A Minibinder for a Burkholderia ABC Transporter-Like Protein

The surface covered by the binder was a patchwork of helices, loops and a short piece of strand, in which tryptophans and other nonpolar side chains lay among several arginines. It belonged to an ABC transporter-like protein from Burkholderia, and the sequence used may represent a single domain. All structures and changes in binding described here came from computation, and none was measured.

Target sequence: MELRGVGRRYGALDALAGLDLTIRAGETLGLIGPNGSGKSTTLGIVAGTLRPSAGSIRIDGADVTREPAWRRVAHGIAWTWQQPRVFTRLTVEANLAAGGRAAADAALAFAGLAHRRRALAATLTFSERRRLELARALTTRPRVLLVDEPASGLDEAEIAELRTRLAELRARGVAIVVVEHRIGFVAALAERIVVLENGRVLTEGTPSRVLADPAVQRAWLGGSAPSEPSAAPATPNETNASGTGPGARA

Starting binder, 94 residues: QSYKVLSVILLNEDNKEVSSKELSDLLVQAINSEDNKEVDELAKKIGKIQKVDKFEIQRALGETKLILKRAAKGITVIPVILGDKQYMLVIETQ

Folding the sequences together gives this model.
Amino acid sequence: MELRGVGRRYGALDALAGLDLTIRAGETLGLIGPNGSGKSTTLGIVAGTLRPSAGSIRIDGADVTREPAWRRVAHGIAWTWQQPRVFTRLTVEANLAAGGRAAADAALAFAGLAHRRRALAATLTFSERRRLELARALTTRPRVLLVDEPASGLDEAEIAELRTRLAELRARGVAIVVVEHRIGFVAALAERIVVLENGRVLTEGTPSRVLADPAVQRAWLGGSAPSEPSAAPATPNETNASGTGPGARA
Amino acid sequence: QSYKVLSVILLNEDNKEVSSKELSDLLVQAINSEDNKEVDELAKKIGKIQKVDKFEIQRALGETKLILKRAAKGITVIPVILGDKQYMLVIETQ
């Protein structure tokens, strides 16, 4: 997937100002930046919930720039929410049933929830709900998965589990975009990081290179390592978690 | 392989039908349509009835269309979240 010269204007405000971004099959891309950097706008444009004011978007050579959100799903775009959305009154296995029994069994195994298949999804922990949400997203067989602040609220062991699940998706050729507010979280999950500032790419590279970048250190070095990120919703689907509307932060 | 939707009903969490005839007819039209403008207008109408943003309706339609392309003909039941409420789409195809 390629974004070329992508801009988005809200009156006199450029939420994105000529964004170039490549999202590669079998790669986890981290997208980070402060509030107002353009993370949510980028997700909305990828998902088709926002139309770019300038530039183009291509998926496997096909121009999808003007295609609506339902067509983006047809091109293999899938989303998760900052707060995991699962069917709380259904069992774990019933949450996965739309693709048939064989697909449900594979998705249960992927989520590491086969031992909980008959449990109500309401009884799942936050980490388990996240894994169930990821497994549910696979029912559309996505090529690109947008994951919004998945590390928020997780401990180190849960983040390691999430990394393992993301690695399994990458081995299937899924391109993954992880949006995080905190660089430490994205560095734990992503193979390549793109840092946004004021609607532009500030820097890009491996986690070690981005962490070492003086511009990034100046922007994020003001405090101790991990304070919890702001819970700004980064949803291409206008999640009701907080905020709302196109171009909201992640 | 294409599908043709014959009927759609919406069940709440208690398995009770909550879809009106109007909503069911709009859902049949939207799932069967491959025209971008038509689906956009239908998603707006469905969104007004359900009090949900049209883009959330478009996401649900896109996912439903993909599932139906891979499903056997007959009855398919698809869980959906629309706004803060959970539903089951019960869809008949040929």

In the starting model, the binder's third helix ran across target residues T49, W70, W79, W81 and T140. Its second and third strands met the target loop from R85 to L90, while binder loop residues E13, D14 and E34 paired with target arginines. Each candidate was compared with the baseline, the best design up to that point. Changed positions always refer to the binder.

The first candidate changed R to M at position 59 and I to L at position 67, both in the third helix, and V to A at position 80 in the second strand. Together these were predicted to favor binding. R59 had packed against target W79 and W81 and hydrogen-bonded to the W79 backbone, whereas methionine kept only the W81 contact. L67 rested on target A98, which isoleucine had merely grazed. Position 80 stayed at the fringe of target F87, and binder P79 lost contact with target L90. A flexible, uncharged methionine may suit this aromatic patch on an arginine-rich surface, but no change could be credited separately. All three entered the baseline.

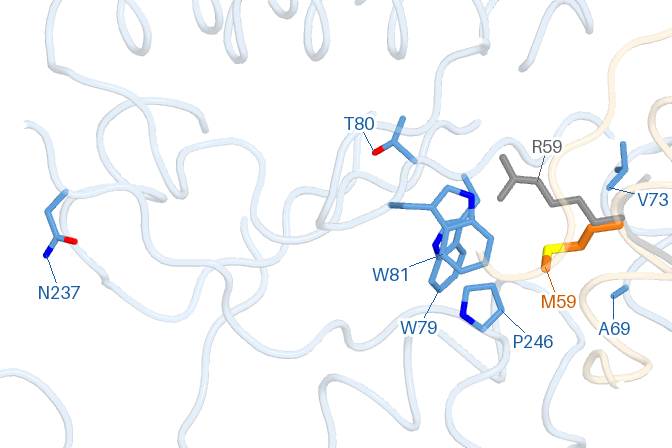
R to M at position 59 near target W79 and W81, with the old side chain in gray, the new one in orange and target residues in blue. Dashes in these pictures mark polar contacts in a single prediction; a bond that most other predictions lack is treated as absent in the text.

The next candidate changed E to Y at position 34, K to S at position 65 and L to F at position 67. With these introduced, predicted affinity fell sharply. In the baseline, E34 made a salt bridge and a backbone hydrogen bond with target R71, K65 lay against target W70, and L67 met target A98. The candidate could not be placed reliably on the target, so its new contacts were unknown. Loss of the charge pair, a shorter side chain beside the tryptophan and a bulky ring at 67 were all possible causes. The baseline was kept.

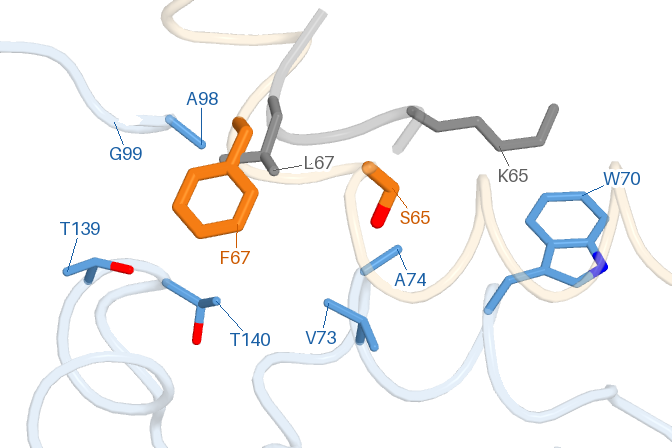
L to F at position 67 and K to S at position 65, with target W70, V73, A98 and T140.

Another candidate combined E to Y at position 34 with M to V at position 59 and G to Y at position 62. The computed effect on binding was strongly detrimental, and again no dependable bound structure emerged. Besides removing the acid that paired with target R71, the changes shortened the side chain that reached target W81 and put a large ring where glycine had just brushed target W70 and V73. A glycine facing the target may leave little room for a substitute. Tyrosine at 34 was shared with the previous candidate, which made it suspect without proving it responsible. None of these changes was retained.

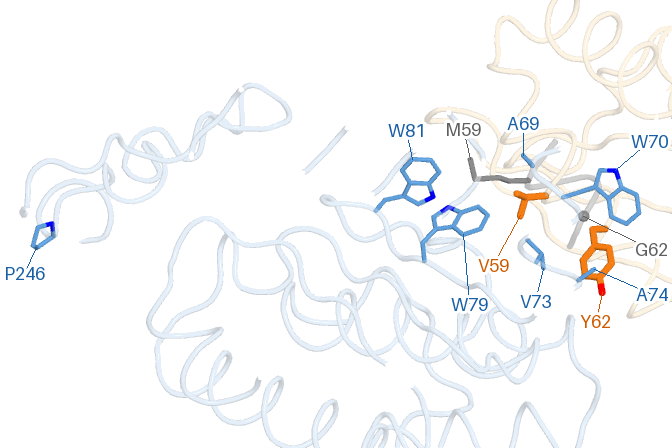
M to V at position 59 and G to Y at position 62, with target W70, V73, W79 and W81.

A single change of V to K at position 77, in the second strand, was predicted to make a better binder than the baseline. Neither valine nor lysine held a persistent contact with the target, so the interface offered no explanation. An effect on the binder's own fold or surface was conceivable. K77 was carried forward.

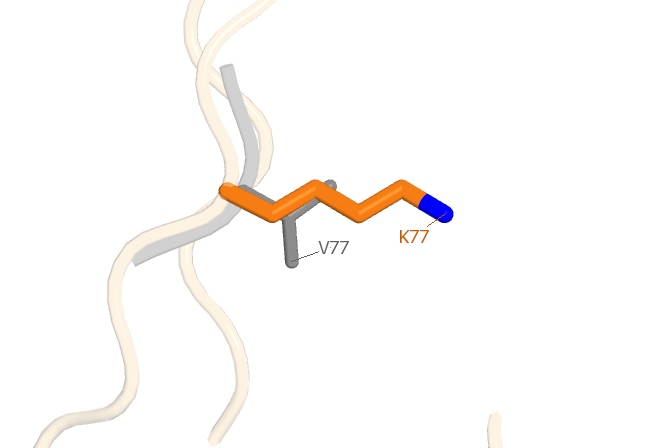
V to K at position 77, with no target residue near enough to be drawn.

Changing R to Y at position 70, in the third helix, had a neutral influence on predicted binding. The arginine had hydrogen-bonded to the backbone of target T139 and T140, but it also lay against the like charge of target R141. Tyrosine kept the packing on R141 while giving up both the hydrogen bonds and the repulsion. The loss and the relief may have roughly cancelled. The baseline kept arginine.

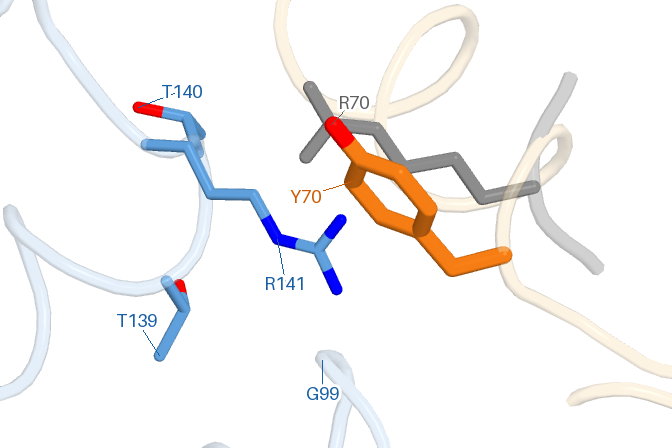
R to Y at position 70, beside target T139, T140 and R141.

With K changed to E at position 85, in the third strand, modelled affinity held steady. Neither side chain engaged the target consistently, which probably explained why even a reversal of charge mattered so little. The change was not adopted.

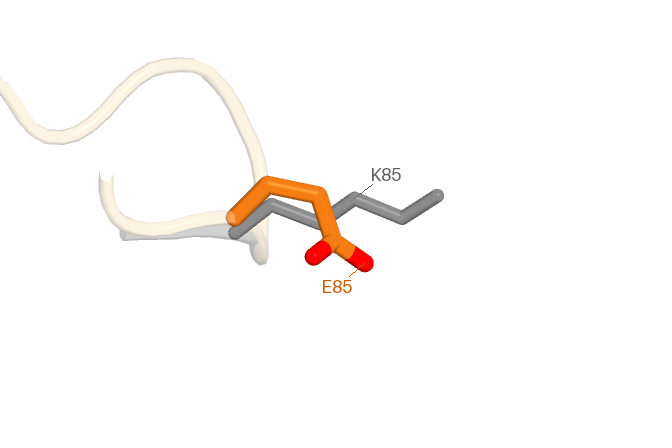
K to E at position 85, with no target residue close enough to appear.

The predicted effect of changing K to R at position 65 was neutral. Both residues packed against target W70. Each offers a long aliphatic stem and a positive tip, features that suit the face of a tryptophan ring, and they appeared interchangeable here. Lysine stayed.

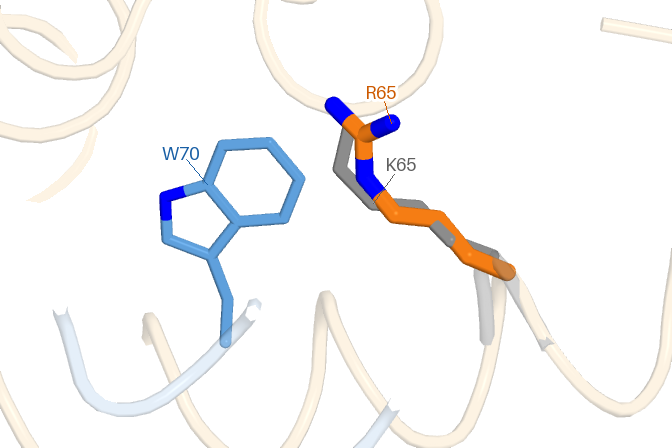
K to R at position 65, next to target W70.

Changing L back to I at position 67, together with A to S at position 72, was expected to leave binding much as it was. Isoleucine packed on target A98, as leucine had, and also reached target T139. Position 72, in a loop, stayed clear of the target in both forms. The result suggested that either branched nonpolar residue could serve at 67, and that leucine was unlikely to have been the main source of the first candidate's gain. The baseline was unaltered.

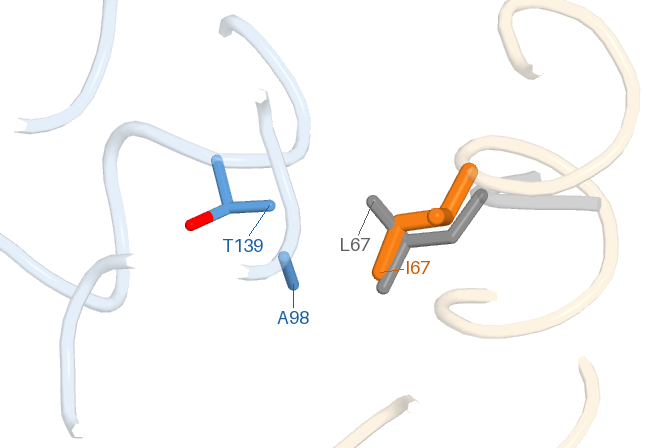
L to I at position 67, near target A98 and T139.

A change of E to M at position 56, in the third helix, neither favored nor disfavored predicted binding. Glutamate had packed on target W81 and formed a salt bridge with target R85. Methionine preserved the packing alone. The salt bridge therefore seemed dispensable, at least when a side chain of similar reach still covered the tryptophan. E56 remained.

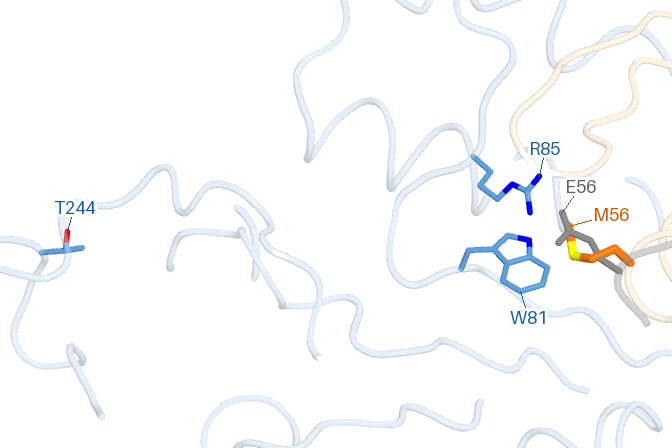
E to M at position 56, with target W81 and R85.

The following candidate changed F to R at position 55, L to N at position 67 and M to Y at position 88. Its computed affinity dropped steeply. R55 still packed on target T49 and added a hydrogen bond to its backbone, and Y88, in the third strand, lay more fully against target L90 than methionine had. However, N67 scarcely reached target A98, and binder E63 lost its contact with target T140. Replacing nonpolar residues with polar ones may have unsettled the third helix, although the individual effects could not be separated. The added contacts evidently did not compensate, and the candidate was set aside.

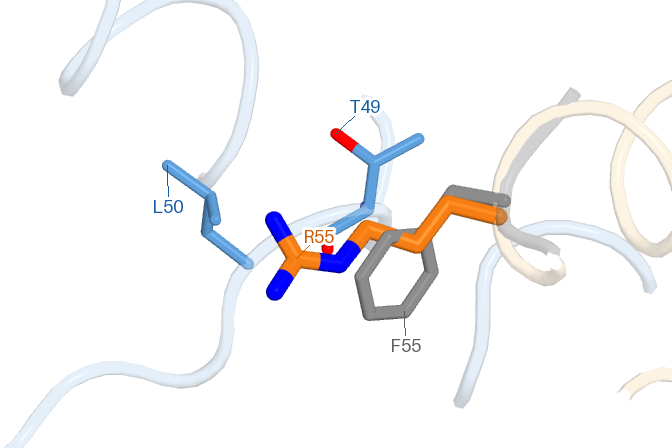
F to R at position 55, beside target T49 and L50.

Two neighboring changes in the third helix, E to I at position 63 and T to I at position 64, had a favorable effect on predicted binding. I63 packed on target T140, as glutamate had, while position 64 had no lasting target contact before or after. Binder L67 slipped away from target A98. Isoleucine may have suited the methyl group of T140 while avoiding the cost of partly burying a charge, or I64 may have helped within the binder itself. Both joined the baseline.

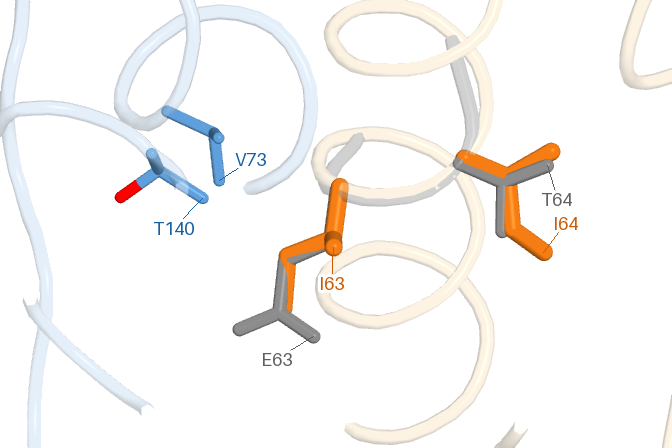
E to I at position 63 and T to I at position 64, with target V73 and T140.

Changing E to Y at position 13, N to R at position 36 and K to V at position 65 was predicted to give a much poorer binder. Y13 still lay against target R89 but could not form the salt bridge. N36, in the second helix, had packed on target P68 and R71 and hydrogen-bonded to R71. Arginine instead paired with target E67 and brought a positive charge close to R71. V65 no longer reached target W70, and binder E34 also lost its packing on that ring, though binder L67 regained target A98. The new salt bridge apparently could not offset the disruption around W70, R71 and R89. The baseline stood.

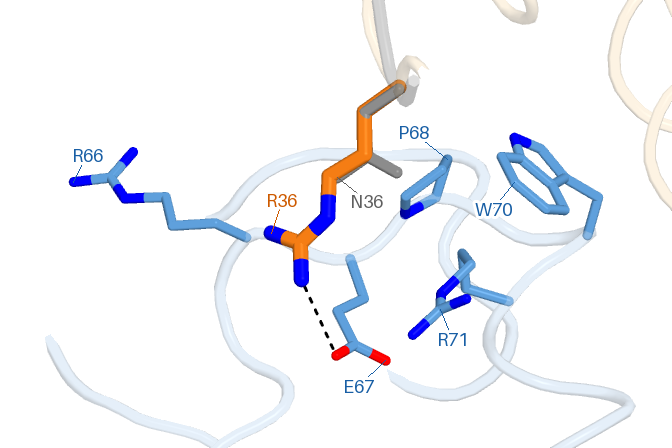
N to R at position 36, among target E67, P68, W70 and R71.

A lone change of Q to L at position 86, in the third strand, strongly disfavored binding in the prediction. Glutamine had hydrogen-bonded to the backbone of target V86 and T88, made a further hydrogen bond to T88, and packed on target F87. Leucine, similar in size but lacking the amide, kept only a glancing contact with F87. Other binder contacts went too: D14 with target R89, E34 with target W70, and I81 with target R85. Because the change was made alone, it gave good grounds to infer that the amide anchored the binder to this loop. Q86 was kept.

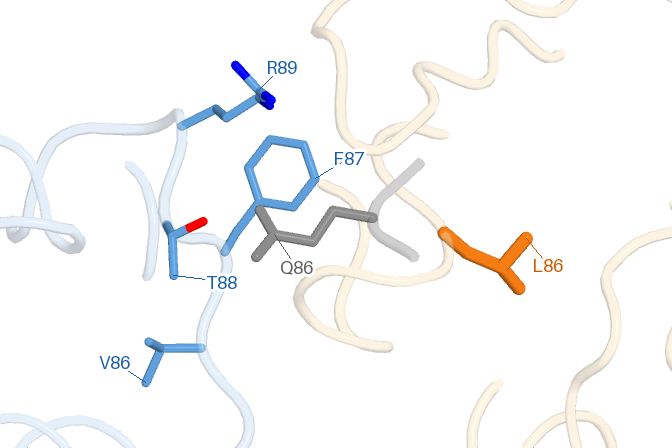
Q to L at position 86, against target V86, F87, T88 and R89.

With D changed to W at position 14, the expected affinity stayed about level. The salt bridge from this loop residue to target R89 gave way to packing against the same arginine. An aromatic ring can lie favorably along an arginine side chain, which may have made up for the lost charge pair. The baseline retained aspartate.

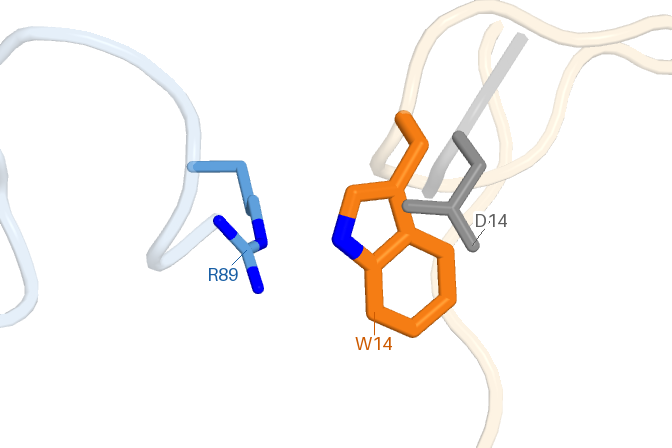
D to W at position 14, beside target R89.

The modelled effect of changing E to Q at position 34, E to D at position 56 and Q to Y at position 58 was severely detrimental. Q34 kept the backbone hydrogen bond with target R71 but lost the salt bridge and the packing on target W70. The shorter D56 reached neither target W81 nor R85. Y58 packed on target A69 and W70 but lacked glutamine's hydrogen bond to the A69 backbone. Since methionine at 56 had been tolerated without a salt bridge, any harm at that position more plausibly came from lost reach. The blame could not be apportioned, and all three changes were dropped.

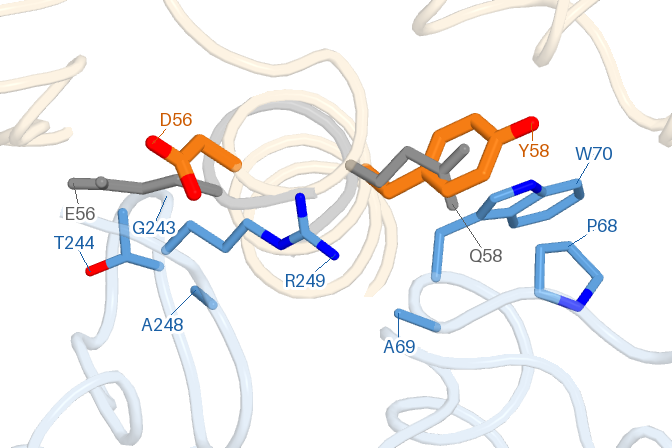
Q to Y at position 58 and E to D at position 56, with target P68, A69 and W70.

Relative to the baseline, changing I to Q at position 63 and R to K at position 70 was predicted to leave a poorer binder. Q63 only skimmed target V73 and T140, where isoleucine had packed on T140. K70 lost arginine's hydrogen bonds to the target backbone and its packing on target R141, yet stayed near that like charge. Unlike the earlier tyrosine, it thus gave up the bonds without relieving the repulsion. Either change could have contributed, and neither was kept.

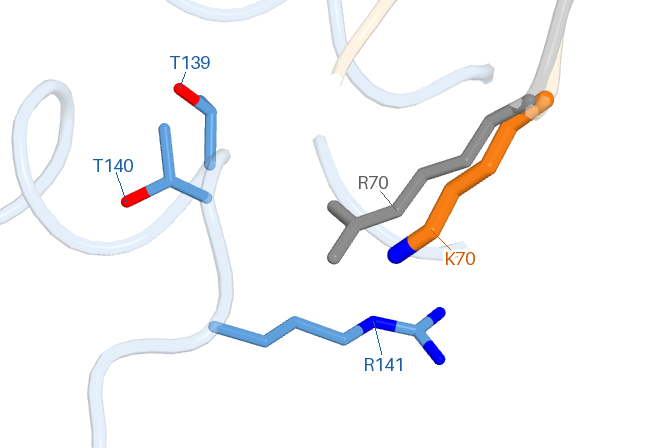
R to K at position 70, near target T139, T140 and R141.

Changing F to Y at position 55 had no appreciable influence on computed binding. Both rings packed on target T49, and in the candidate binder M59 also reached that residue. The added hydroxyl appeared to be tolerated without offering an advantage, so phenylalanine remained.

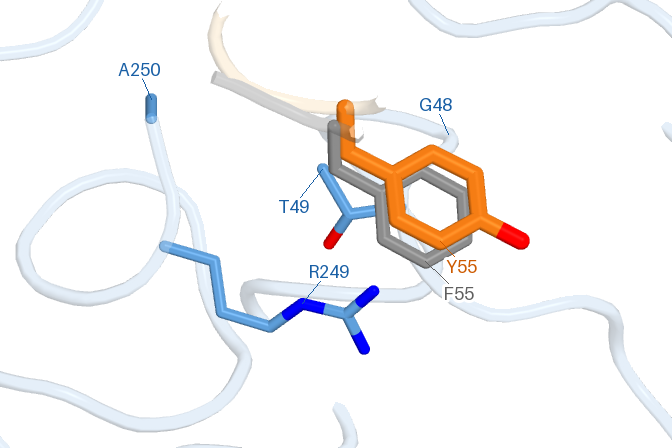
F to Y at position 55, beside target G48 and T49.

The best design overall was therefore the candidate that introduced I63 and I64, which also carried M59, L67, K77 and A80. It was predicted to bind far better than the starting design, and its interface was modelled with confidence.

Final binder: QSYKVLSVILLNEDNKEVSSKELSDLLVQAINSEDNKEVDELAKKIGKIQKVDKFEIQMALGIIKLLLKRAAKGITKIPAILGDKQYMLVIETQ

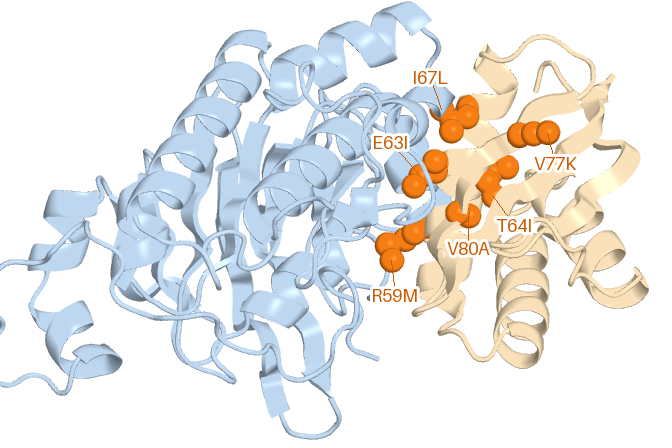
The final complex, with the target in pale blue, the binder in pale orange and side chains that differ from the start as orange spheres.

For this target, the predictions most clearly favored glutamine at binder position 86, hydrogen-bonded to the target loop at V86 and T88, with binder P79 and I81 packing on target F87 alongside. Around target W70 and R71, the preferred designs kept an acid at 34, amides at 36 and 58, glycine at 62 and a long basic residue at 65, although the evidence against alternatives there came from combined changes. Along the third helix, they had an aromatic ring at 55 for target T49, a long side chain at 56 and methionine at 59 for the patch formed by target W79 and W81, isoleucine at 63 for target T140, and leucine or isoleucine at 67. Lysine at 77 was favored for reasons the contacts did not reveal.

The predictions allowed the salt bridges at binder positions 14 and 56 to be individually replaced by packing, and accepted either arginine or tyrosine at 70. They argued against leucine at 86, and against combinations that shortened side chains reaching the target's tryptophans, removed the acid at 34, crowded position 62, or set a positive charge beside a target arginine without compensating hydrogen bonds to the target backbone.